Designing a minibinder against antibiotic biosynthesis monooxygenase

The target is antibiotic biosynthesis monooxygenase from the Terrabacteria group, possibly a single domain of it: MDAEQFDALVRGFGRRQSRRQSWRGLAGVAAGATALVSSPGAHAQDATPDVSPAAATSPMETEIAWMPEWTVKSGTYEAVRGLLDEMEASARNEAGTLSYALYVSEDGQTITFYERYADEAAVLAHQATFSERFEARANDAMVCSRITVMGAPGEEIRRSISGCNPVYLTPLSGFPAR

The starting minibinder is: SITEREYKAKAYVLYFVVKNVNAMDDGDADELLKIMKENGVRQADRVSSLLKRYMSTGDRDALREAKEILRQ

Folding the sequences together gives this model.
């Protein structure tokens, strides 16, 4: 399974949910006029051309790395030390997480993570755990002010981080860590 | 390799379950089962059975076990 197949699964599920909700609404609610404002897809565009045919890939072409910047609401990283320790311990056990390093700003207020993932599937497995165990606690204590993304993440990943002012960078040149 | 294909499918299915399990029905679980089998996921039938048990009874231990299998 790849990212395109996964995006199709998610879209198909969304269509089934919409049909289920429409059917339940008709069966369970007295008839009422609902003004549906049709929003034309203001930016509906043709699919971009496919990338080059499958060639041997380097780690830079399949890996996704990112650096989220989290500013602590209470002013210093010490207030969230326990949460950060739990997040690191969890990431250490993730098979597709290649790097997970935490850095604190000189004023102690911002934590920058350096995270490397083998592929899109690895990011999604991490995001599943993050959303389930850590997201609410992180957002209660901190603000994600920026995330710098290296690689080519798919639509689900882009949607999941859209609230952290993402900056998307594509590979130019280089080689993987030795 | 078949191990890499299995690993990727488990990660995608795990993510989908975490985000959507409370909105799924048996047909959605059957679609995930097909995907898991097509990609060589071992214990695919057990994962599907555990998800259906959770959806029908609210058995949170069943859901936890399904996620644990997908994380392996």
């Amino acid at each position: 399974m790849d990212a395109e197949q996964f995006d199709a699964l998610v879209r198909g599920f969304g269509r089934r949910q919409s049909r289920r909700q429409s059917w339940r609404g008709l069966a369970g609610v007295a008839a009422g006029a609902t003004a549906l404002v049709s929003s034309p897809g203001a930016h509906a565009q043709d699919a971009t051309p496919d990338v080059s045919p499958a060639a041997a890939t380097s780690p830079m072409e399949t890996e996704i790395a990112w650096m989220p910047e989290w500013t602590v609401k209470s002013g210093t990283y010490e207030a969230v030390r326990g949460l950060l320790d739990e997040m690191e311990a969890s990431a250490r056990n993730e098979a597709g997480t290649l790097s997970y390093a935490l850095y604190v700003s000189e004023d102690g207020q911002t934590i920058t993570f350096y995270e490397r993932y083998a592929d899109e599937a690895a990011v999604l497995a991490h995001q599943a755990t993050f959303s389930e165990r850590f997201e609410a606690r992180a957002n209660d204590a901190m603000v994600c002010s920026r995330i710098t993304v290296m690689g080519a993440p798919g639509e689900e990943i882009r949607r999941s981080i859209s609230g952290c002012n993402p900056v998307y960078l594509t590979p130019l040149s280089g080689f993987p860590a030795r | 390799s078949i191990t890499e294909r299995e690993y990727k499918a488990k990660a995608y299915v795990l993510y989908f379950v975490v985000k959507n399990v409370n909105a799924m029905d048996d047909g959605d679980a059957d679609e995930l089962l097909k995907i898991m089998k097509e990609n060589g996921v071992r214990q695919a039938d057990r994962v599907s059975s555990l998800l259906k048990r959770y959806m029908s009874t609210g058995d949170r231990d069943a859901l936890r076990e399904a996620k644990e299998i997908l994380r392996q």

Every structure and binding effect described here is computed, and none has been measured.

What happens with arginine in place of both Tyr7 and Lys8, in the binder's first helix? The variant scores above the starting design and becomes the current lead. Tyr7 lay against the target's Ala122 and hydrogen-bonded to its backbone, whereas Arg7 rests on the target's Ala95 and Gly96 and forms a salt bridge with Asp119. Arg8 keeps the lysine's contact with target Ala121 and also reaches Asp119. Positive charge plausibly suits this acidic loop, though the swaps arrive together and neither can claim the gain alone.

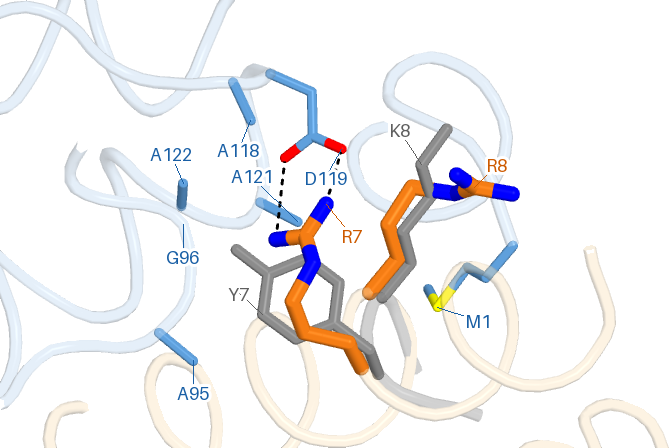
Arginine in place of Tyr7 and Lys8 near target Ala95, Gly96, Asp119, Ala121 and Ala122, with old side chains gray, new ones orange and target residues blue. Only one of the repeated predictions is pictured each time, with dashes for its possible hydrogen bonds; a bond that most other predictions lack is treated as absent in the text.

How does isoleucine fare in place of Asn39, in the binder's second helix? Computed binding goes down sharply, and no reliable pose emerges. Asn39 sits against the target's Met1 and hydrogen-bonds to its backbone. An isoleucine side chain cannot make that bond, which may explain the loss.

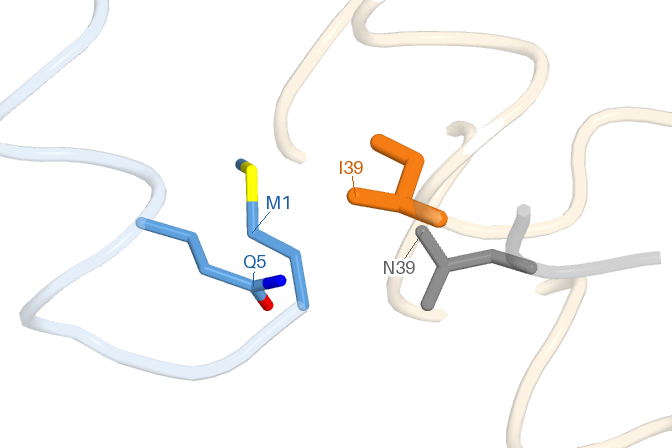
Isoleucine in place of Asn39, beside target Met1 and Gln5.

Suppose the first helix takes phenylalanine in place of both Arg8 and Tyr15? This variant scores below the current lead. Phe8 leaves the target's Asp119 for a largely hydrophobic patch that includes Phe6, Leu9, Val10 and Phe13, and the binder shifts its pose. Phe15 retains most of the tyrosine's packing but loses target Phe6 and, lacking a hydroxyl, the hydrogen bond to Glu156. Either swap could be responsible, and the added hydrophobic contact brings no net gain.

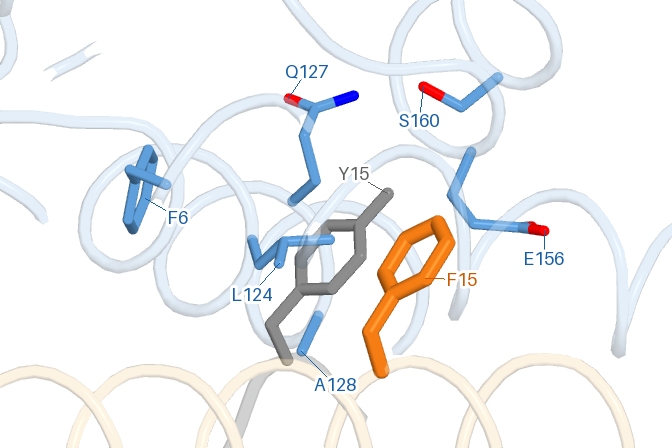
Phenylalanine in place of Tyr15, with target Phe6, Leu124, Gln127, Ala128 and Glu156.

What about glycine in place of Tyr12 together with glutamate in place of Asn20, both in the first helix? The pair is predicted to diminish binding greatly, leaving the binder without a convincing placement. Tyr12 nestles among the target's Met1, Asp2, Ala3, Phe6, Ala121 and Leu124 and hydrogen-bonds to the Ala3 backbone, while Asn20 leans on target Phe13. Glycine would empty the tyrosine's site and glutamate would put a charge beside an aromatic ring, so both are plausible causes.

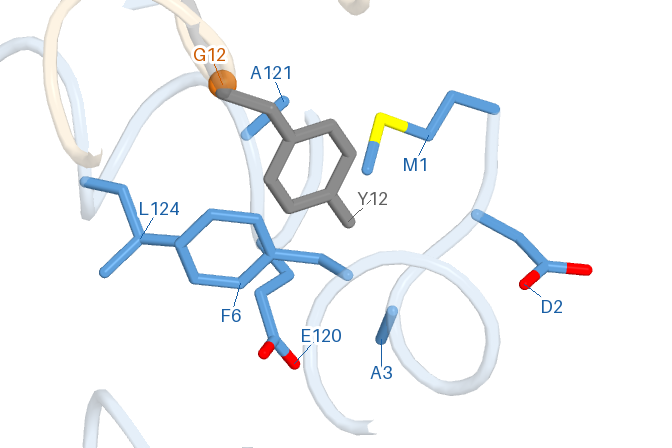
Glycine in place of Tyr12, laid onto the earlier design's pose, with target Met1, Ala3, Phe6, Ala121 and Leu124.

And leucine in place of Tyr12, with glutamate in place of Asp28 in the second helix? Computed binding goes down. Leu12 still meets the target's Met1, Phe6 and Ala121, but gives up Asp2, Ala3, Leu124 and the backbone hydrogen bond. Glu28 preserves the aspartate's salt bridges to target Arg16 and Arg20. The contacts cast more suspicion on the leucine, although this variant cannot separate the swaps.

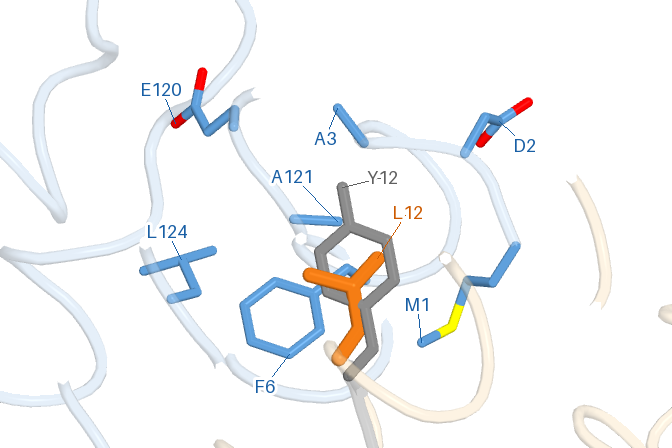
Leucine in place of Tyr12, among target Met1, Asp2, Ala3, Phe6, Ala121 and Leu124.

What does tyrosine do in place of Phe16, in the first helix? It scores below the current lead. Phe16 fits against the target's Phe6, Leu9, Val10 and Phe13. Tyr16 holds on to only Leu9 and Phe13, and the binder's Met24 also slips off target Phe13. The likely lesson is that this greasy patch has little room or use for a hydroxyl.

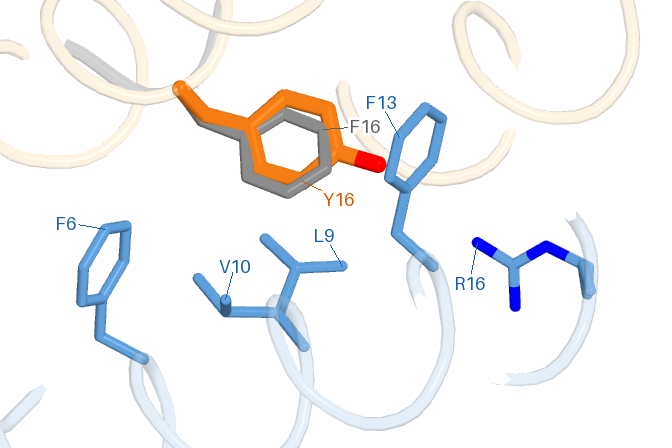
Tyrosine in place of Phe16, facing target Phe6, Leu9, Val10 and Phe13.

What follows from alanine in place of Lys67, in the binder's fourth helix? The swap is predicted to diminish binding severely, and the pose becomes uncertain. Lys67 lies along the target's Glu132 and forms a salt bridge with it. Alanine has neither the reach nor the charge. The binder's Arg71 also pairs with that glutamate in the current lead, but apparently cannot do the job alone.

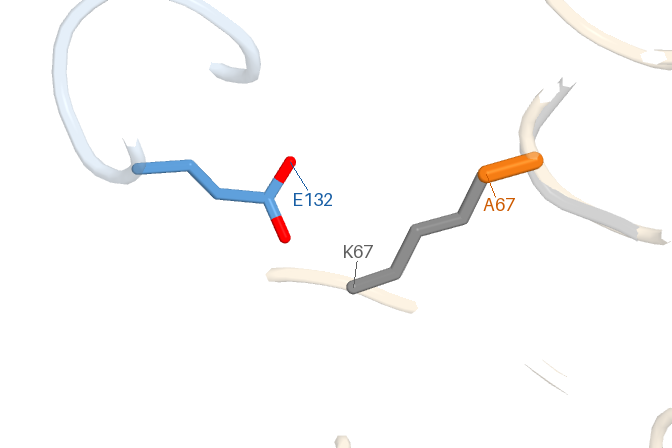
Alanine in place of Lys67, laid onto the earlier design's pose, opposite target Glu132.

How about leucine in place of Ile35, in the second helix? Computed binding stays about level, and the swap is not kept. Ile35 touches the target's Met1 and Leu9, while Leu35 touches only Leu9. Meanwhile the binder's Ala9 picks up Met1, its Arg8 gains a salt bridge to target Asp119, and its Leu14 loses target Ala128. These small trades may simply cancel out.

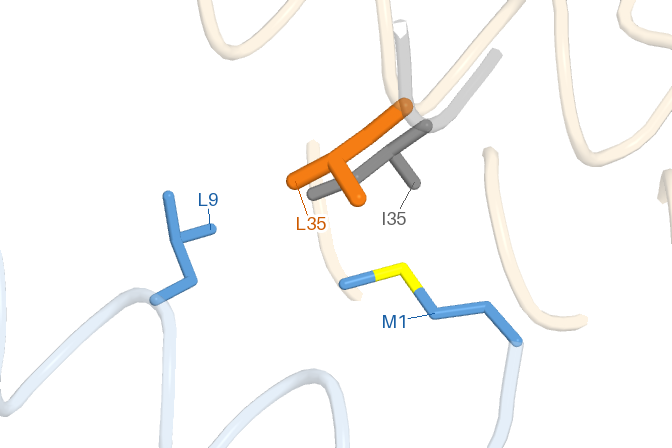
Leucine in place of Ile35, next to target Met1 and Leu9.

What comes of aspartate in place of Asn22, near the end of the first helix? The swap is predicted to boost binding, and this variant becomes the current lead. Neither residue makes a lasting contact with the target, so the contacts do not explain the gain. An effect on the binder's own shape or charge is possible.

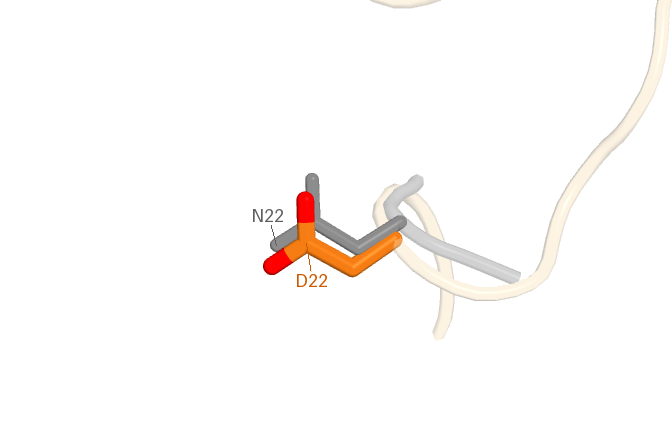
Aspartate in place of Asn22, with no target residue close enough to draw.

What of glutamate in place of Ser56, in the binder's third helix? The variant scores about even with the current lead, which stays as it is. Serine and glutamate alike stay clear of the target. Comparing this with the previous swap suggests that adding negative charge just anywhere is not enough.

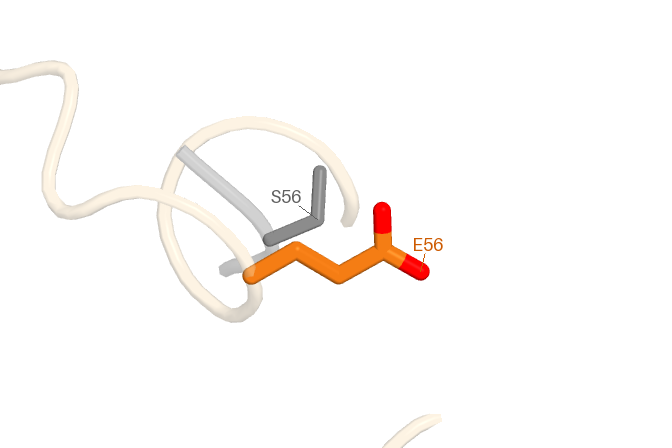
Glutamate in place of Ser56, with no target residue near enough to show.

Where does the first helix stand with alanine in place of Leu14 and aspartate in place of Asn20? Computed binding goes down steeply, with no dependable pose. Leu14 covers the target's Ala125 and Ala128, which a short alanine would struggle to reach, and aspartate would bring a charge to the contact with target Phe13. Both variants with an acid at position 20 score far lower, but each also trims a hydrophobic side chain, so the cause remains open.

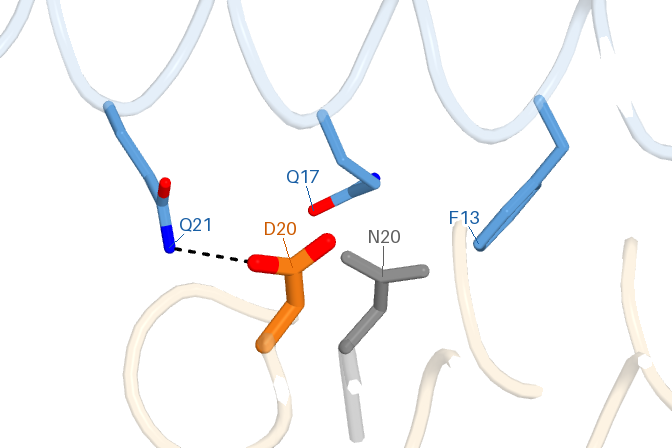
Aspartate in place of Asn20, near target Phe13, Gln17 and Gln21.

Now take tyrosine in place of Asp28, in the second helix: what changes? The variant scores below the current lead. Tyr28 spreads over the target's Leu9, Phe13 and Arg16, but forfeits the salt bridges that aspartate makes with Arg16 and Arg20. Beside these arginines, a negative charge seems to be worth more than extra packing.

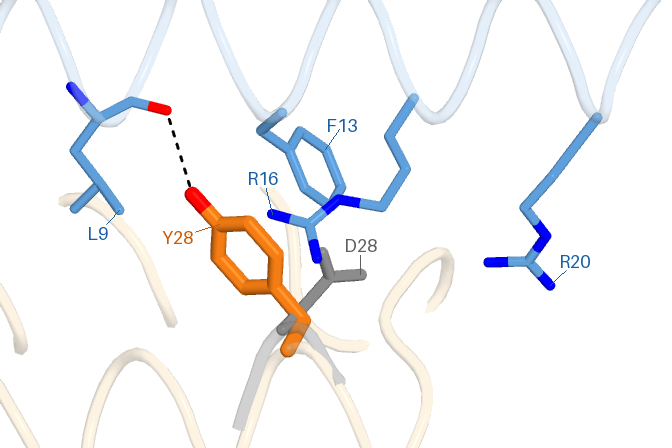
Tyrosine in place of Asp28, with target Leu9, Phe13, Arg16 and Arg20.

What is the effect of glycine in place of Ala11, midway along the first helix? Computed binding goes up, making this variant the current lead. Ala11 pressed on the target's Ala121, whereas Gly11 only grazes Ala121, Leu124 and Ala125. Glycine usually destabilizes a helix, and the contacts offer no clear reason for the gain. Perhaps removing the methyl group lets the binder and target helices settle closer together.

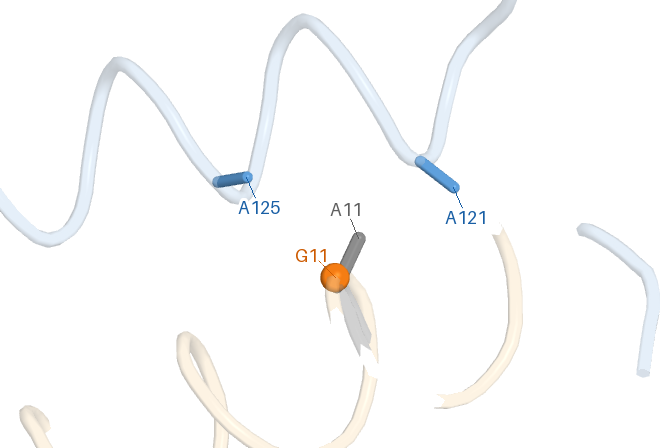
Glycine in place of Ala11, across from target Ala121 and Ala125.

How does leucine in place of Tyr12 perform by itself? It is predicted to diminish binding. Once again leucine keeps the target's Met1, Phe6 and Ala121 while losing Asp2, Ala3, Leu124 and the backbone hydrogen bond. The binder's Tyr15 also comes off target Phe6, although its Lys19 gains a salt bridge to target Glu156. With the swap isolated, we can infer that this site wants tyrosine's broad ring, its hydroxyl, or both.

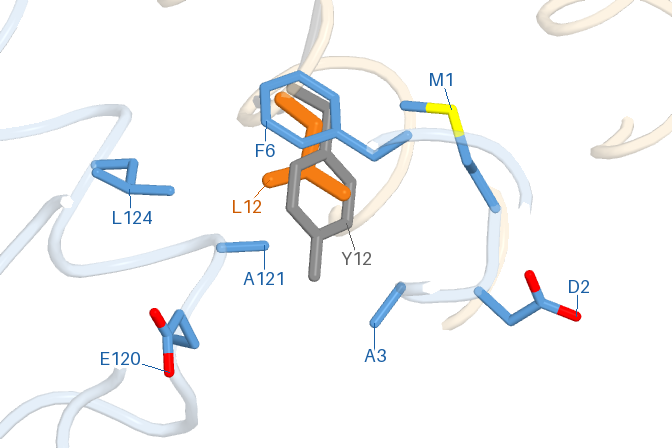
Leucine as the sole swap in place of Tyr12, with target Met1, Ala3, Phe6, Ala121 and Leu124.

What if tyrosine returns in place of Arg7? The variant scores far below the current lead. Tyr7 now hydrogen-bonds to the backbone of the target's Gly96, but the packing on Ala95 and Gly96 and the salt bridge to Asp119 are gone. Since Arg8 is still present, this shows that Arg7 matters in its own right in the current lead.

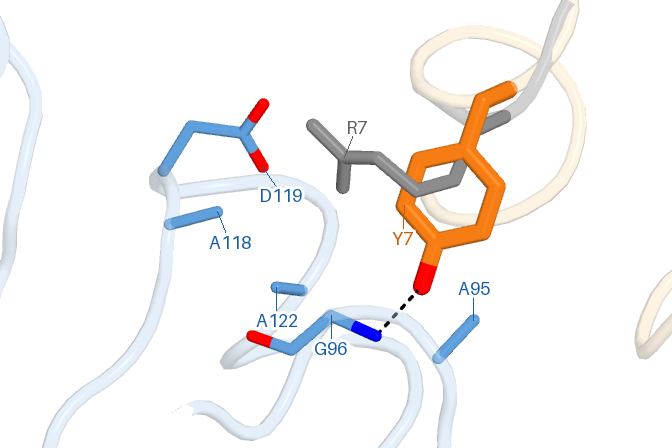
Tyrosine in place of Arg7, near target Ala95, Gly96, Asp119 and Ala122.

What does isoleucine bring in place of Val13, in the first helix? Computed binding is essentially unchanged, so valine stays. Val13 has no persistent contact with the target, and the longer isoleucine merely brushes the target's Met1, probably too lightly to matter.

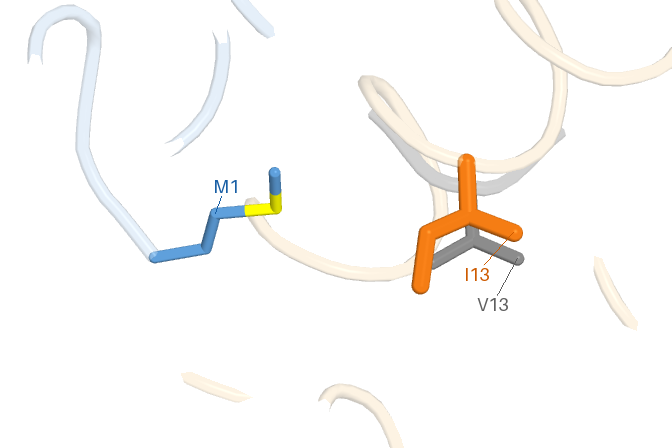
Isoleucine in place of Val13, beside target Met1.

How does threonine compare in place of Arg7? It is predicted to diminish binding markedly. The short side chain makes no stable target contact, abandoning Ala95, Gly96 and Asp119. The binder's Glu4 is no longer close to the like-charged target Asp119, but any relief is insufficient. Taken with the tyrosine result, this suggests that position 7 needs length combined with positive charge.

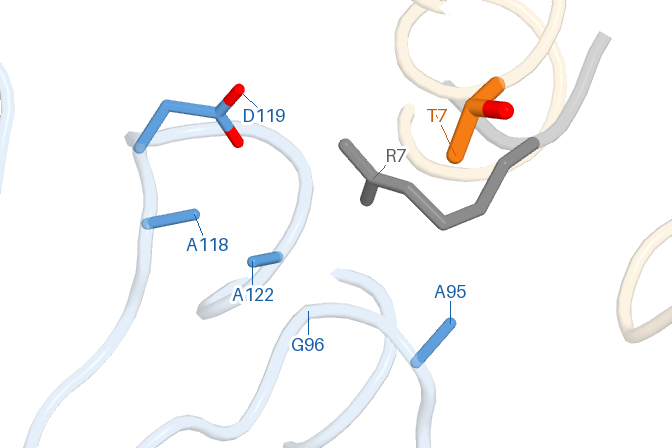
Threonine in place of Arg7, with target Ala95, Gly96, Asp119 and Ala122.

What results from lysine in place of Tyr12 and valine in place of Tyr15? Computed binding goes down a long way. Of the tyrosines' many target partners, Lys12 keeps only Phe6 and Val15 only Leu124, and the hydrogen bonds to Ala3 and Glu156 disappear. The binder moves, picking up scattered polar contacts such as one from its Glu38 to target Gln5. These seem a poor substitute for the aromatic rings, though each swap's share is unknown.

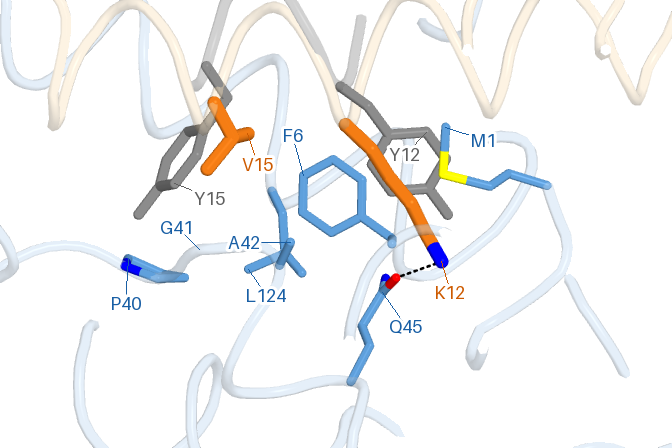
Lysine in place of Tyr12 and valine in place of Tyr15, with target residues including Met1, Phe6 and Leu124.

The best design overall carries Arg7, Arg8, Gly11 and Asp22. It scores far above the starting design, and its interface is predicted with confidence. Its sequence is: SITERERRAKGYVLYFVVKNVDAMDDGDADELLKIMKENGVRQADRVSSLLKRYMSTGDRDALREAKEILRQ

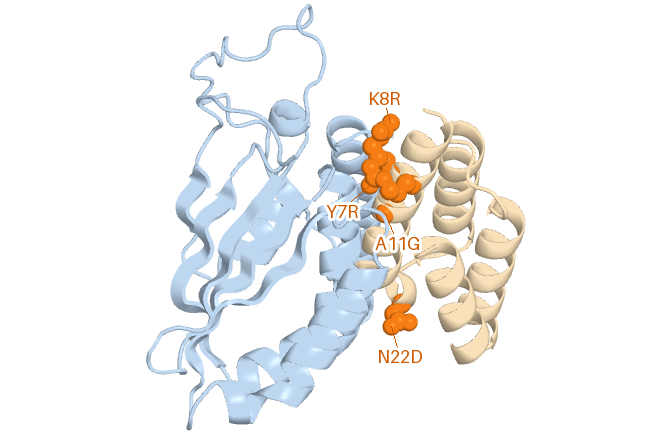
The whole final complex, with the target pale blue, the binder pale orange and the side chains that differ from the start as orange spheres.

So what does this target want from a binder? The predictions favor an aromatic core on the first helix: Tyr12 reaching the target's Ala3 backbone, and Phe16 against the target's Phe6, Leu9, Val10 and Phe13. Binder Leu14, Tyr15 and Asn20 also look worth keeping, though they were changed only in pairs with other swaps. Around that core, the predictions favor well-placed charges on the binder: arginine at 7 for target Asp119, an acid at 28 for target Arg16 and Arg20, and lysine at 67 for target Glu132. They also favor Asn39, which bonds to the target's Met1 backbone, and, for less clear reasons, Gly11 and Asp22. Binder positions 13, 35 and 56 tolerate the swaps tried. By the same predictions, a designer should avoid shrinking Tyr12, adding a hydroxyl to Phe16, or replacing those salt bridges and the Asn39 hydrogen bond with side chains that cannot make them.